Mutations in a nanobody designed against an acyl-CoA-binding protein homolog

The target was an acyl-CoA-binding protein homolog from Opiinae.

Target sequence: MSLDQDFLKAAESVRNLAKRLLEVDALEFYALYKQATFGDINIERSSAKDHPAKAKWDQWNKKKGMSKDDAKKAYISFVNSTLPKYK

Starting nanobody, numbered sequentially: QVQLQESGGGLVQAGGSLRLSCTASGRTSNIEAMGWFRQAPGKEREFVATVSWSGGSTDYADSVKGRFTISRDNAKNTVYLQMNSLKPEDTAVYYCAASEYYGPFRASLMDYWGQGTQVTVSS

Folding the sequences together gives this model.
């Protein structure tokens, strides 16, 4: 199965998680997904108006420099290590 | 950049109905889901309903299941929230939200927000 297919399956698993996903994990899933799909963060931090928007920006910015393929691999790895605590 | 514009809020008696609309404009091709949150005075913003952009799957808060229906008009980049059998506890500012992230539909993870529309349900 290709890296892209593995990534999409992992993303589907996160989408189907219970709504009680811890915020720290939710931010990491978000950041790796954005890096995997859009690459380096492409918006200014000043455009983030509130604390949740700044937190998302900061987490995505931490992934800066990671290739899209490496971010897909990291996303898959994080899903596999994290999903069991929500089952 | 995406802009979201809500409409359709107002005052209605308990048992009545309202239909909210939200139109997305700008760079909308990356939207994965749209939906609604609401915030009553003194409460945290809470999830109401969402519809995915591909496939059209829906989800609802337990408090609105069976009374509210979310739908999407793909040609108009618009989502609707049909609110039936309204109760005073449905009184809130209703916010449209959208995400470019294929994941849980949570307030903290939304990429775009509307300005909100007031819904007031009188007893």
């Amino acid at each position: 199965m290709s890296l892209d297919q593995d990534f999409l399956k992992a993303a589907e698993s996160v989408r189907n998680l219970a709504k009680r996903l811890l915020e720290v994990d939710a931010l990491e899933f978000y950041a790796l997904y954005k890096q995997a799909t859009f690459g380096d963060i492409n918006i200014e931090r000043s455009s983030a108006k509130d604390h949740p928007a700044k937190a998302k920006w900061d987490q995505w910015n931490k992934k800066k420099g990671m290739s899209k393929d490496d971010a897909k691999k990291a996303y898959i790895s994080f899903v596999n290590s994290t999903l069991p605590k929500y089952k | 950049q995406v802009q979201l514009q809500e409409s359709g809020g107002g005052l209605v008696q308990a048992g009545g109905s309202l239909r909210l609309s939200c139109t997305a404009s700008g760079r909308t091709s990356n939207i994965e889901a749209m939906g609604w949150f609401r915030q009553a005075p003194g409460k945290e913003r809470e999830f109401v309903a969402t519809v995915s952009w591909s496939g059209g799957s829906t989800d609802y808060a337990d408090s609105v299941k069976g009374r509210f229906t979310i739908s999407r008009d793909n040609a108009k980049n618009t989502v609707y929230l049909q609110m039936n059998s309204l109760k005073p506890e449905d009184t809130a500012v209703y916010y449209c939200a959208a995400s470019e992230y294929y994941g849980p539909f949570r307030a903290s993870l939304m990429d775009y927000w509307g300005q909100g529309t007031q819904v007031t349900v009188s007893s």

All structures and effects on binding described here came from computational prediction, not from laboratory measurement.

The first design carried p.Ser57Asp/p.Tyr101Ala. Binder Ser57, in CDR2, had grazed target Arg15, while Tyr101, in CDR3, had packed against target Phe29, Tyr30 and Tyr33. When both mutations were introduced, predicted binding held steady, and the starting sequence was retained. Asp57 made a backbone hydrogen bond with Arg15, and Ala101 still reached Tyr30 and Tyr33. The ring at 101 may have been dispensable, although the mutations could have offset each other.

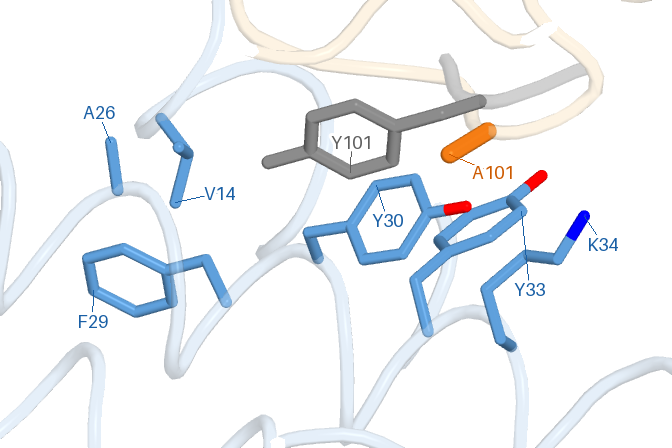
Close-up of p.Tyr101Ala with target Phe29, Tyr30 and Tyr33, showing the old side chain in gray, the new one in orange and target residues in blue. The close-ups each come from a single predicted structure, whose polar contacts are dashed; the text goes by what most predictions agree on, which may be fewer bonds.

The mutation p.Leu109Trp replaced a CDR3 leucine that lay against target Tyr30 and Lys56. The prediction was a probable impairment. No reliable binding pose emerged, possibly because the indole was too bulky for the space.

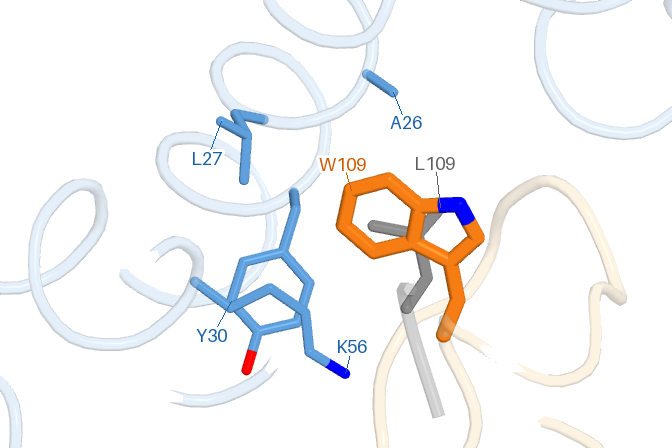
Close-up of p.Leu109Trp with target Ala26, Leu27, Tyr30 and Lys56.

In CDR3, p.Pro104Ile changed a proline that had packed only against target Val14. The resulting complex was predicted to be more stable, and this became the best design so far. Ile104 reached target Val14, Ala18, Leu21 and Ala26, probably filling a hydrophobic patch that proline had left partly uncovered. Nearby, binder Tyr102 and Arg106 gained hydrogen bonds to target Arg15 and the Ala18 backbone, respectively.

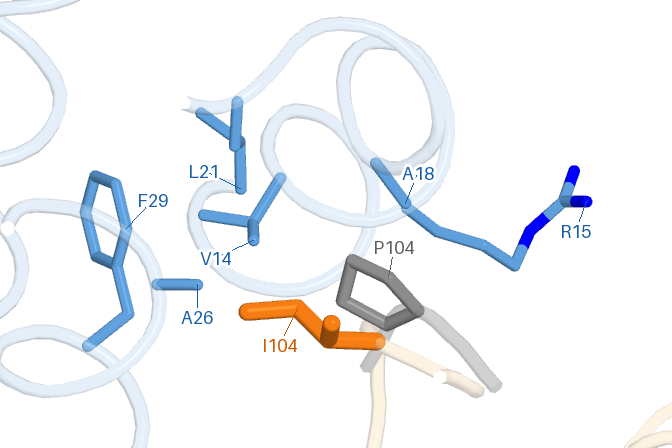
Close-up of p.Pro104Ile with target Val14, Ala18, Leu21 and Ala26.

The next design added p.Glu100Ile, at a CDR3 glutamate that formed a salt bridge with target Lys34 and packed against target Phe38. With it in place, modelled binding was weaker than for the best design so far. Ile100 touched Lys34 but could not pair with its charge and no longer met Phe38, which likely explained the decline.

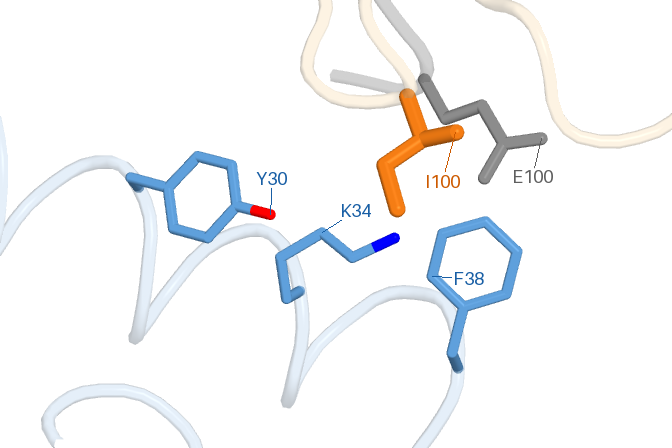
Close-up of p.Glu100Ile with target Tyr30, Lys34 and Phe38.

The mutation p.Ile104Leu exchanged the isoleucine covering target Val14, Ala18, Leu21 and Ala26 for its isomer. This binder was predicted to underperform the best design so far. Leucine touched the same residues, so the contacts did not explain the result; isoleucine's branching may have fitted the patch better.

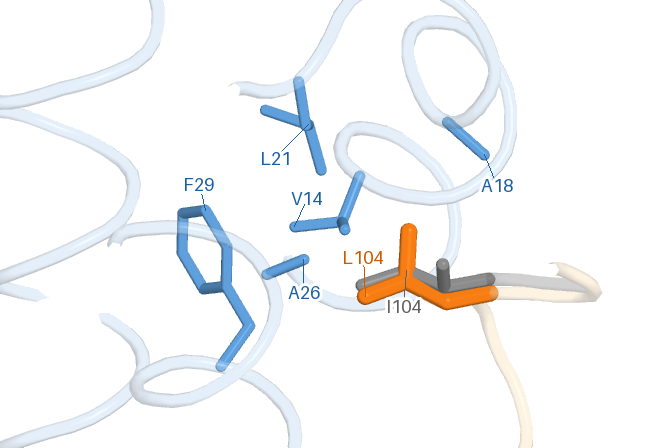
Close-up of p.Ile104Leu with target Val14, Ala18, Leu21 and Ala26.

In p.Tyr101His/p.Leu109Lys, the replaced tyrosine had been resting on target Tyr30 and Tyr33, and the leucine on target Ala26, Tyr30 and Lys56. When the pair was introduced, predicted binding declined. His101 kept both contacts, and Lys109 added target Leu27 and a salt bridge to target Glu23, but binder Asp111 lost its salt bridge to Lys56. Greater polarity against these largely nonpolar surfaces may have been costly, though neither mutation was tested alone.

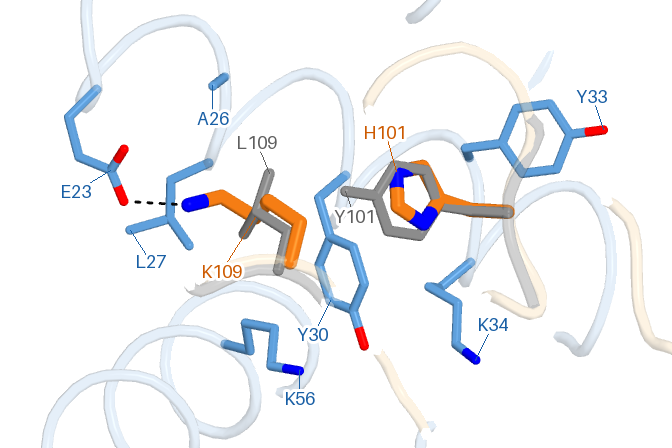
Close-up of p.Tyr101His/p.Leu109Lys with target Glu23, Tyr30, Tyr33 and Lys56.

The mutation p.Ser108Gln lengthened a CDR3 side chain that hydrogen-bonded to target Glu23. The model indicated a probable impairment. Gln108 only brushed target Glu23, Pro52 and Lys56, suggesting that the hydrogen bond had depended on serine's short reach.

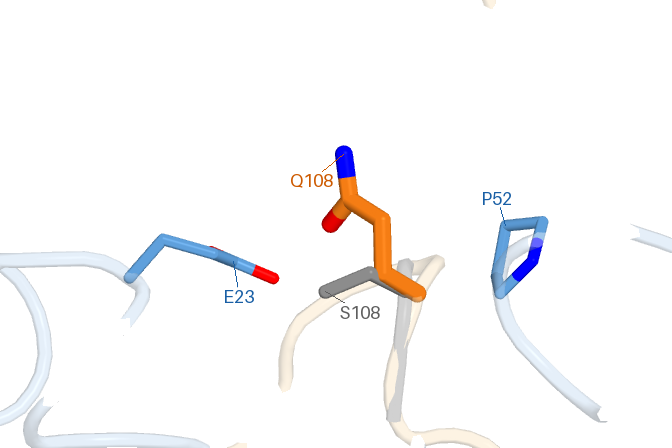
Close-up of p.Ser108Gln with target Glu23 and Pro52.

With p.Glu100Trp, an aromatic ring replaced the glutamate contacting target Lys34 and Phe38. The complex was expected to be less stable. Trp100 packed against Phe38, and new hydrogen bonds formed elsewhere, but the Lys34 salt bridge was gone. Together with the isoleucine result, this suggested that the negative charge mattered at position 100.

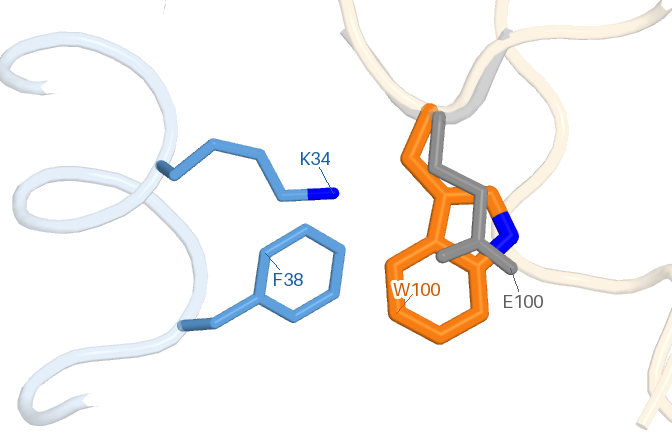
Close-up of p.Glu100Trp with target Lys34 and Phe38.

The mutation p.Leu109Asp put an acid in place of the leucine lying against target Ala26, Tyr30 and Lys56. Predicted binding was far weaker than for the best design so far. The model found no dependable pose, plausibly because a short, charged side chain could not replace leucine's hydrophobic packing, even near a lysine.

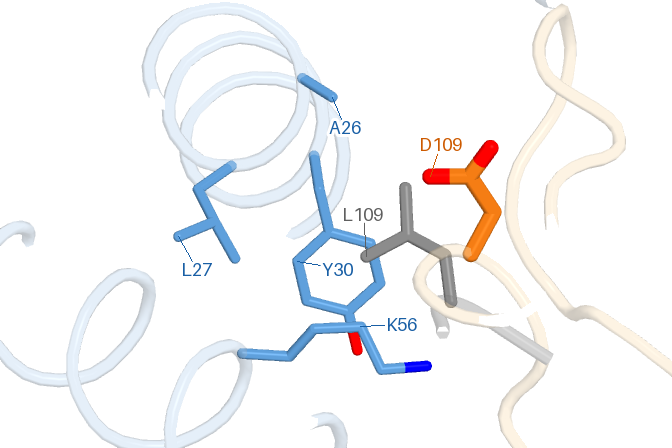
Close-up of p.Leu109Asp with target Ala26, Leu27, Tyr30 and Lys56.

The design p.Asn30Leu/p.Thr58Asp altered a CDR1 asparagine that packed against target Phe38 and a CDR2 threonine with no consistent target contact. It underperformed the best design so far in the prediction. Leu30 kept the Phe38 contact and Asp58 grazed target Arg15. Despite new backbone hydrogen bonds elsewhere, binder Glu32 lost a hydrogen bond to target Tyr33 and binder Asp111 its salt bridge to target Lys34. These losses may have contributed, but could not be assigned to either mutation.

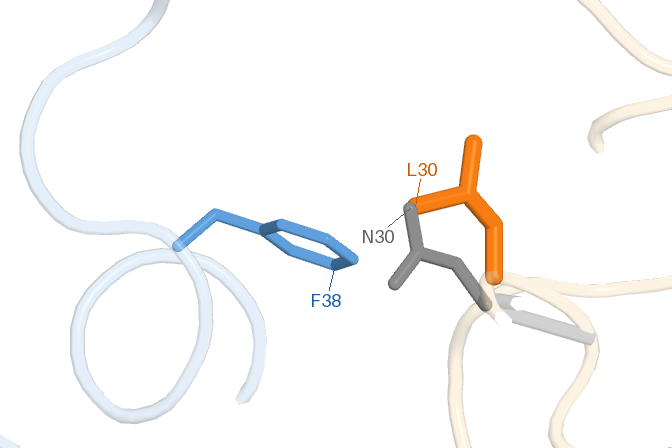
Close-up of p.Asn30Leu with target Phe38.

The pair p.Tyr101Gly/p.Arg106Ser shortened two CDR3 residues. Tyr101 had contacted target Tyr30 and Tyr33. Arg106 had hydrogen-bonded to the backbone of target Ala18 and Leu21, packed against target Leu21 and Ala26, and formed a salt bridge with target Glu23. When both were mutated, predicted binding declined sharply. No credible pose remained, perhaps reflecting the lost arginine network, a more flexible loop, or both.

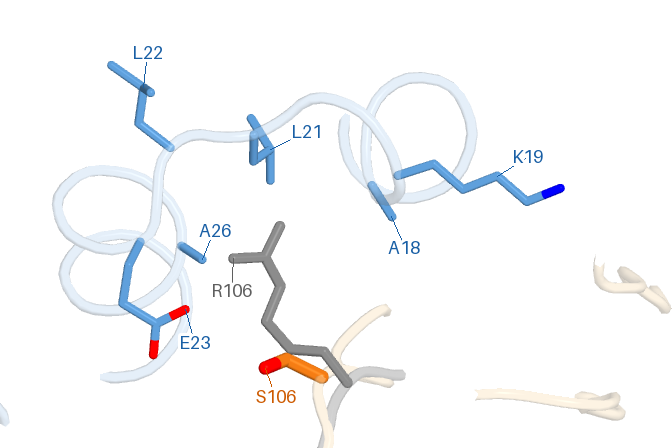
Close-up of p.Arg106Ser, laid onto the earlier design's pose, with target Ala18, Leu21, Glu23 and Ala26.

The single mutation p.Arg106Asn changed the same arginine, which linked target Ala18, Leu21, Glu23 and Ala26. The computed outcome was a probable impairment. Asn106 hardly reached Leu21, the pose shifted, and binder Asn30, Glu32 and Glu100 lost interactions with the target. Arginine's length and charge therefore seemed to hold the wider interface in position.

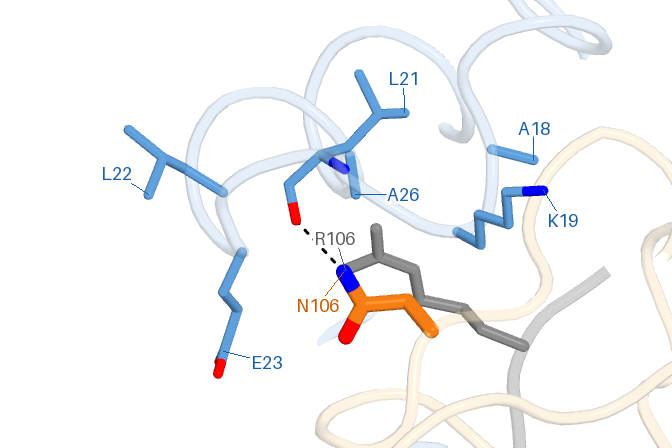
Close-up of p.Arg106Asn with target Ala18, Leu21, Glu23 and Ala26.

The mutation p.Leu109Pro placed proline at the site facing target Ala26, Tyr30 and Lys56. The complex was predicted to be much less stable. No pose could be assigned with confidence; proline probably both reduced the packing and constrained the CDR3 backbone unfavorably.

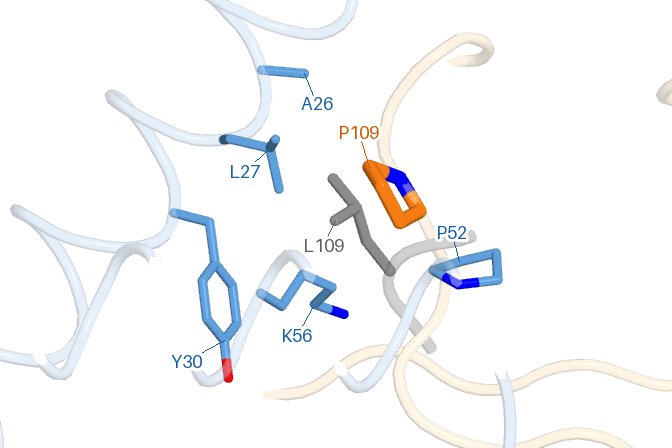
Close-up of p.Leu109Pro with target Ala26, Leu27, Tyr30 and Lys56.

The design p.Tyr102Lys/p.Gly103Asp changed adjacent CDR3 residues. Tyr102 had packed against target Ala11, Glu12, Arg15 and Tyr33, hydrogen-bonding to Glu12 and Arg15, whereas Gly103 had lightly touched target Val14, Arg15 and Ala18. With both mutations, modelled binding was weaker. Lys102 only skimmed Ala11 and Arg15, and Asp103 pressed against Ala18. Binder Phe105 gained contacts with target Ala18 and Lys19, but binder Ile104 left Val14, Leu21 and Ala26, suggesting that the loop had been displaced from the hydrophobic patch.

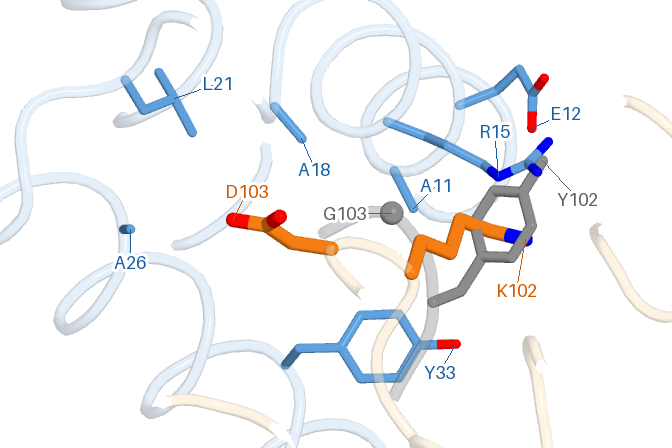
Close-up of p.Tyr102Lys/p.Gly103Asp with target Ala11, Glu12, Arg15 and Ala18.

In p.Ser57Tyr/p.Tyr102Arg, the serine that grazed target Arg15 was changed together with the tyrosine spanning target Ala11, Glu12, Arg15 and Tyr33. This binder was predicted to outperform the best design so far and replaced it. Tyr57 packed against Arg15, while Arg102 kept contact with Ala11, Glu12 and Tyr33 and formed a salt bridge with Glu12. These gains apparently outweighed the like charges of Arg102 and Arg15 lying close together, although the two mutations' contributions were not separated.

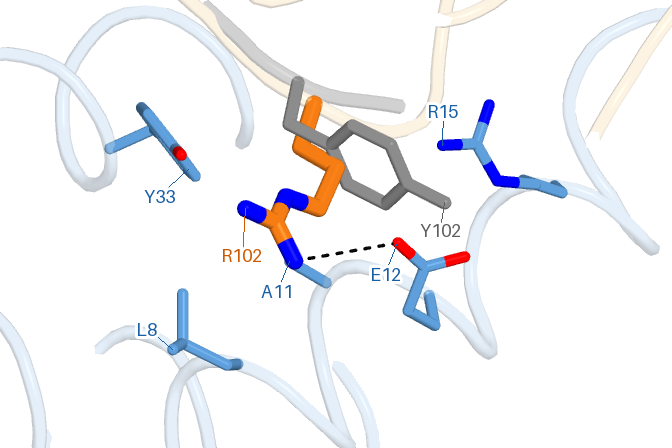
Close-up of p.Tyr102Arg with target Ala11, Glu12, Arg15 and Tyr33.

On that background, p.Tyr101Ile replaced the ring resting on target Tyr30 and Tyr33. When it was introduced, predicted binding improved greatly, and the mutation was kept. Ile101 retained both contacts and added target Lys34, while binder Asp111 gained packing against Tyr30 and binder Ile104 lost target Ala26. These modest changes did not fully explain so large a gain, but a compact, branched side chain may have nestled between the tyrosines better than a ring.

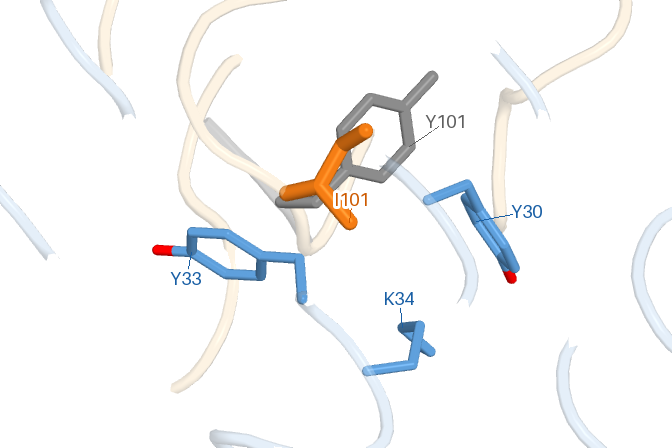
Close-up of p.Tyr101Ile with target Tyr30, Tyr33 and Lys34.

The best design overall carried p.Ser57Tyr/p.Tyr101Ile/p.Tyr102Arg/p.Pro104Ile. It had a confidently modelled interface and was predicted to bind far better than the starting nanobody.

Final sequence: QVQLQESGGGLVQAGGSLRLSCTASGRTSNIEAMGWFRQAPGKEREFVATVSWSGGYTDYADSVKGRFTISRDNAKNTVYLQMNSLKPEDTAVYYCAASEIRGIFRASLMDYWGQGTQVTVSS

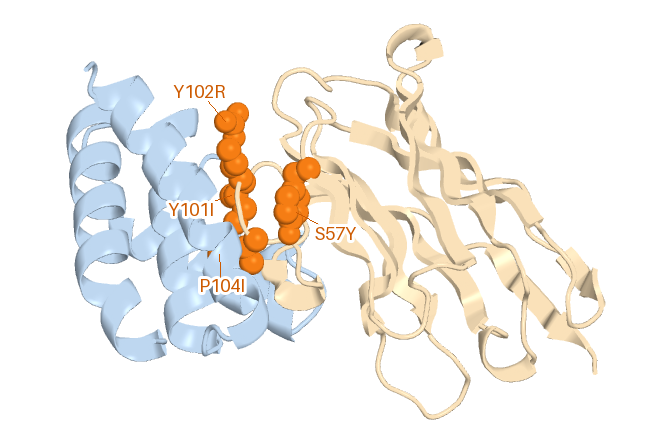
The whole final complex, with the target in pale blue, the binder in pale orange and the side chains that differ from the start as orange spheres.

Overall, the predictions favored a CDR3 that laid aliphatic side chains on the target's mostly helical surface: Ile101 against target Tyr30, Tyr33 and Lys34; Ile104 against target Val14, Ala18, Leu21 and Phe29; and Leu109 against target Ala26, Leu27, Tyr30 and Lys56. Around these they favored complementary polar residues, with binder Glu100 paired with target Lys34, and binder Arg106 and the small Ser108 engaging target Glu23. Binder Tyr57 and Arg102, facing target Arg15 and Glu12 respectively, were favored as a pair. The predictions argued against hydrophobic replacements for the acid at 100, leucine at 104, shorter side chains at 106, glutamine at 108, and bulky, acidic or proline residues at 109.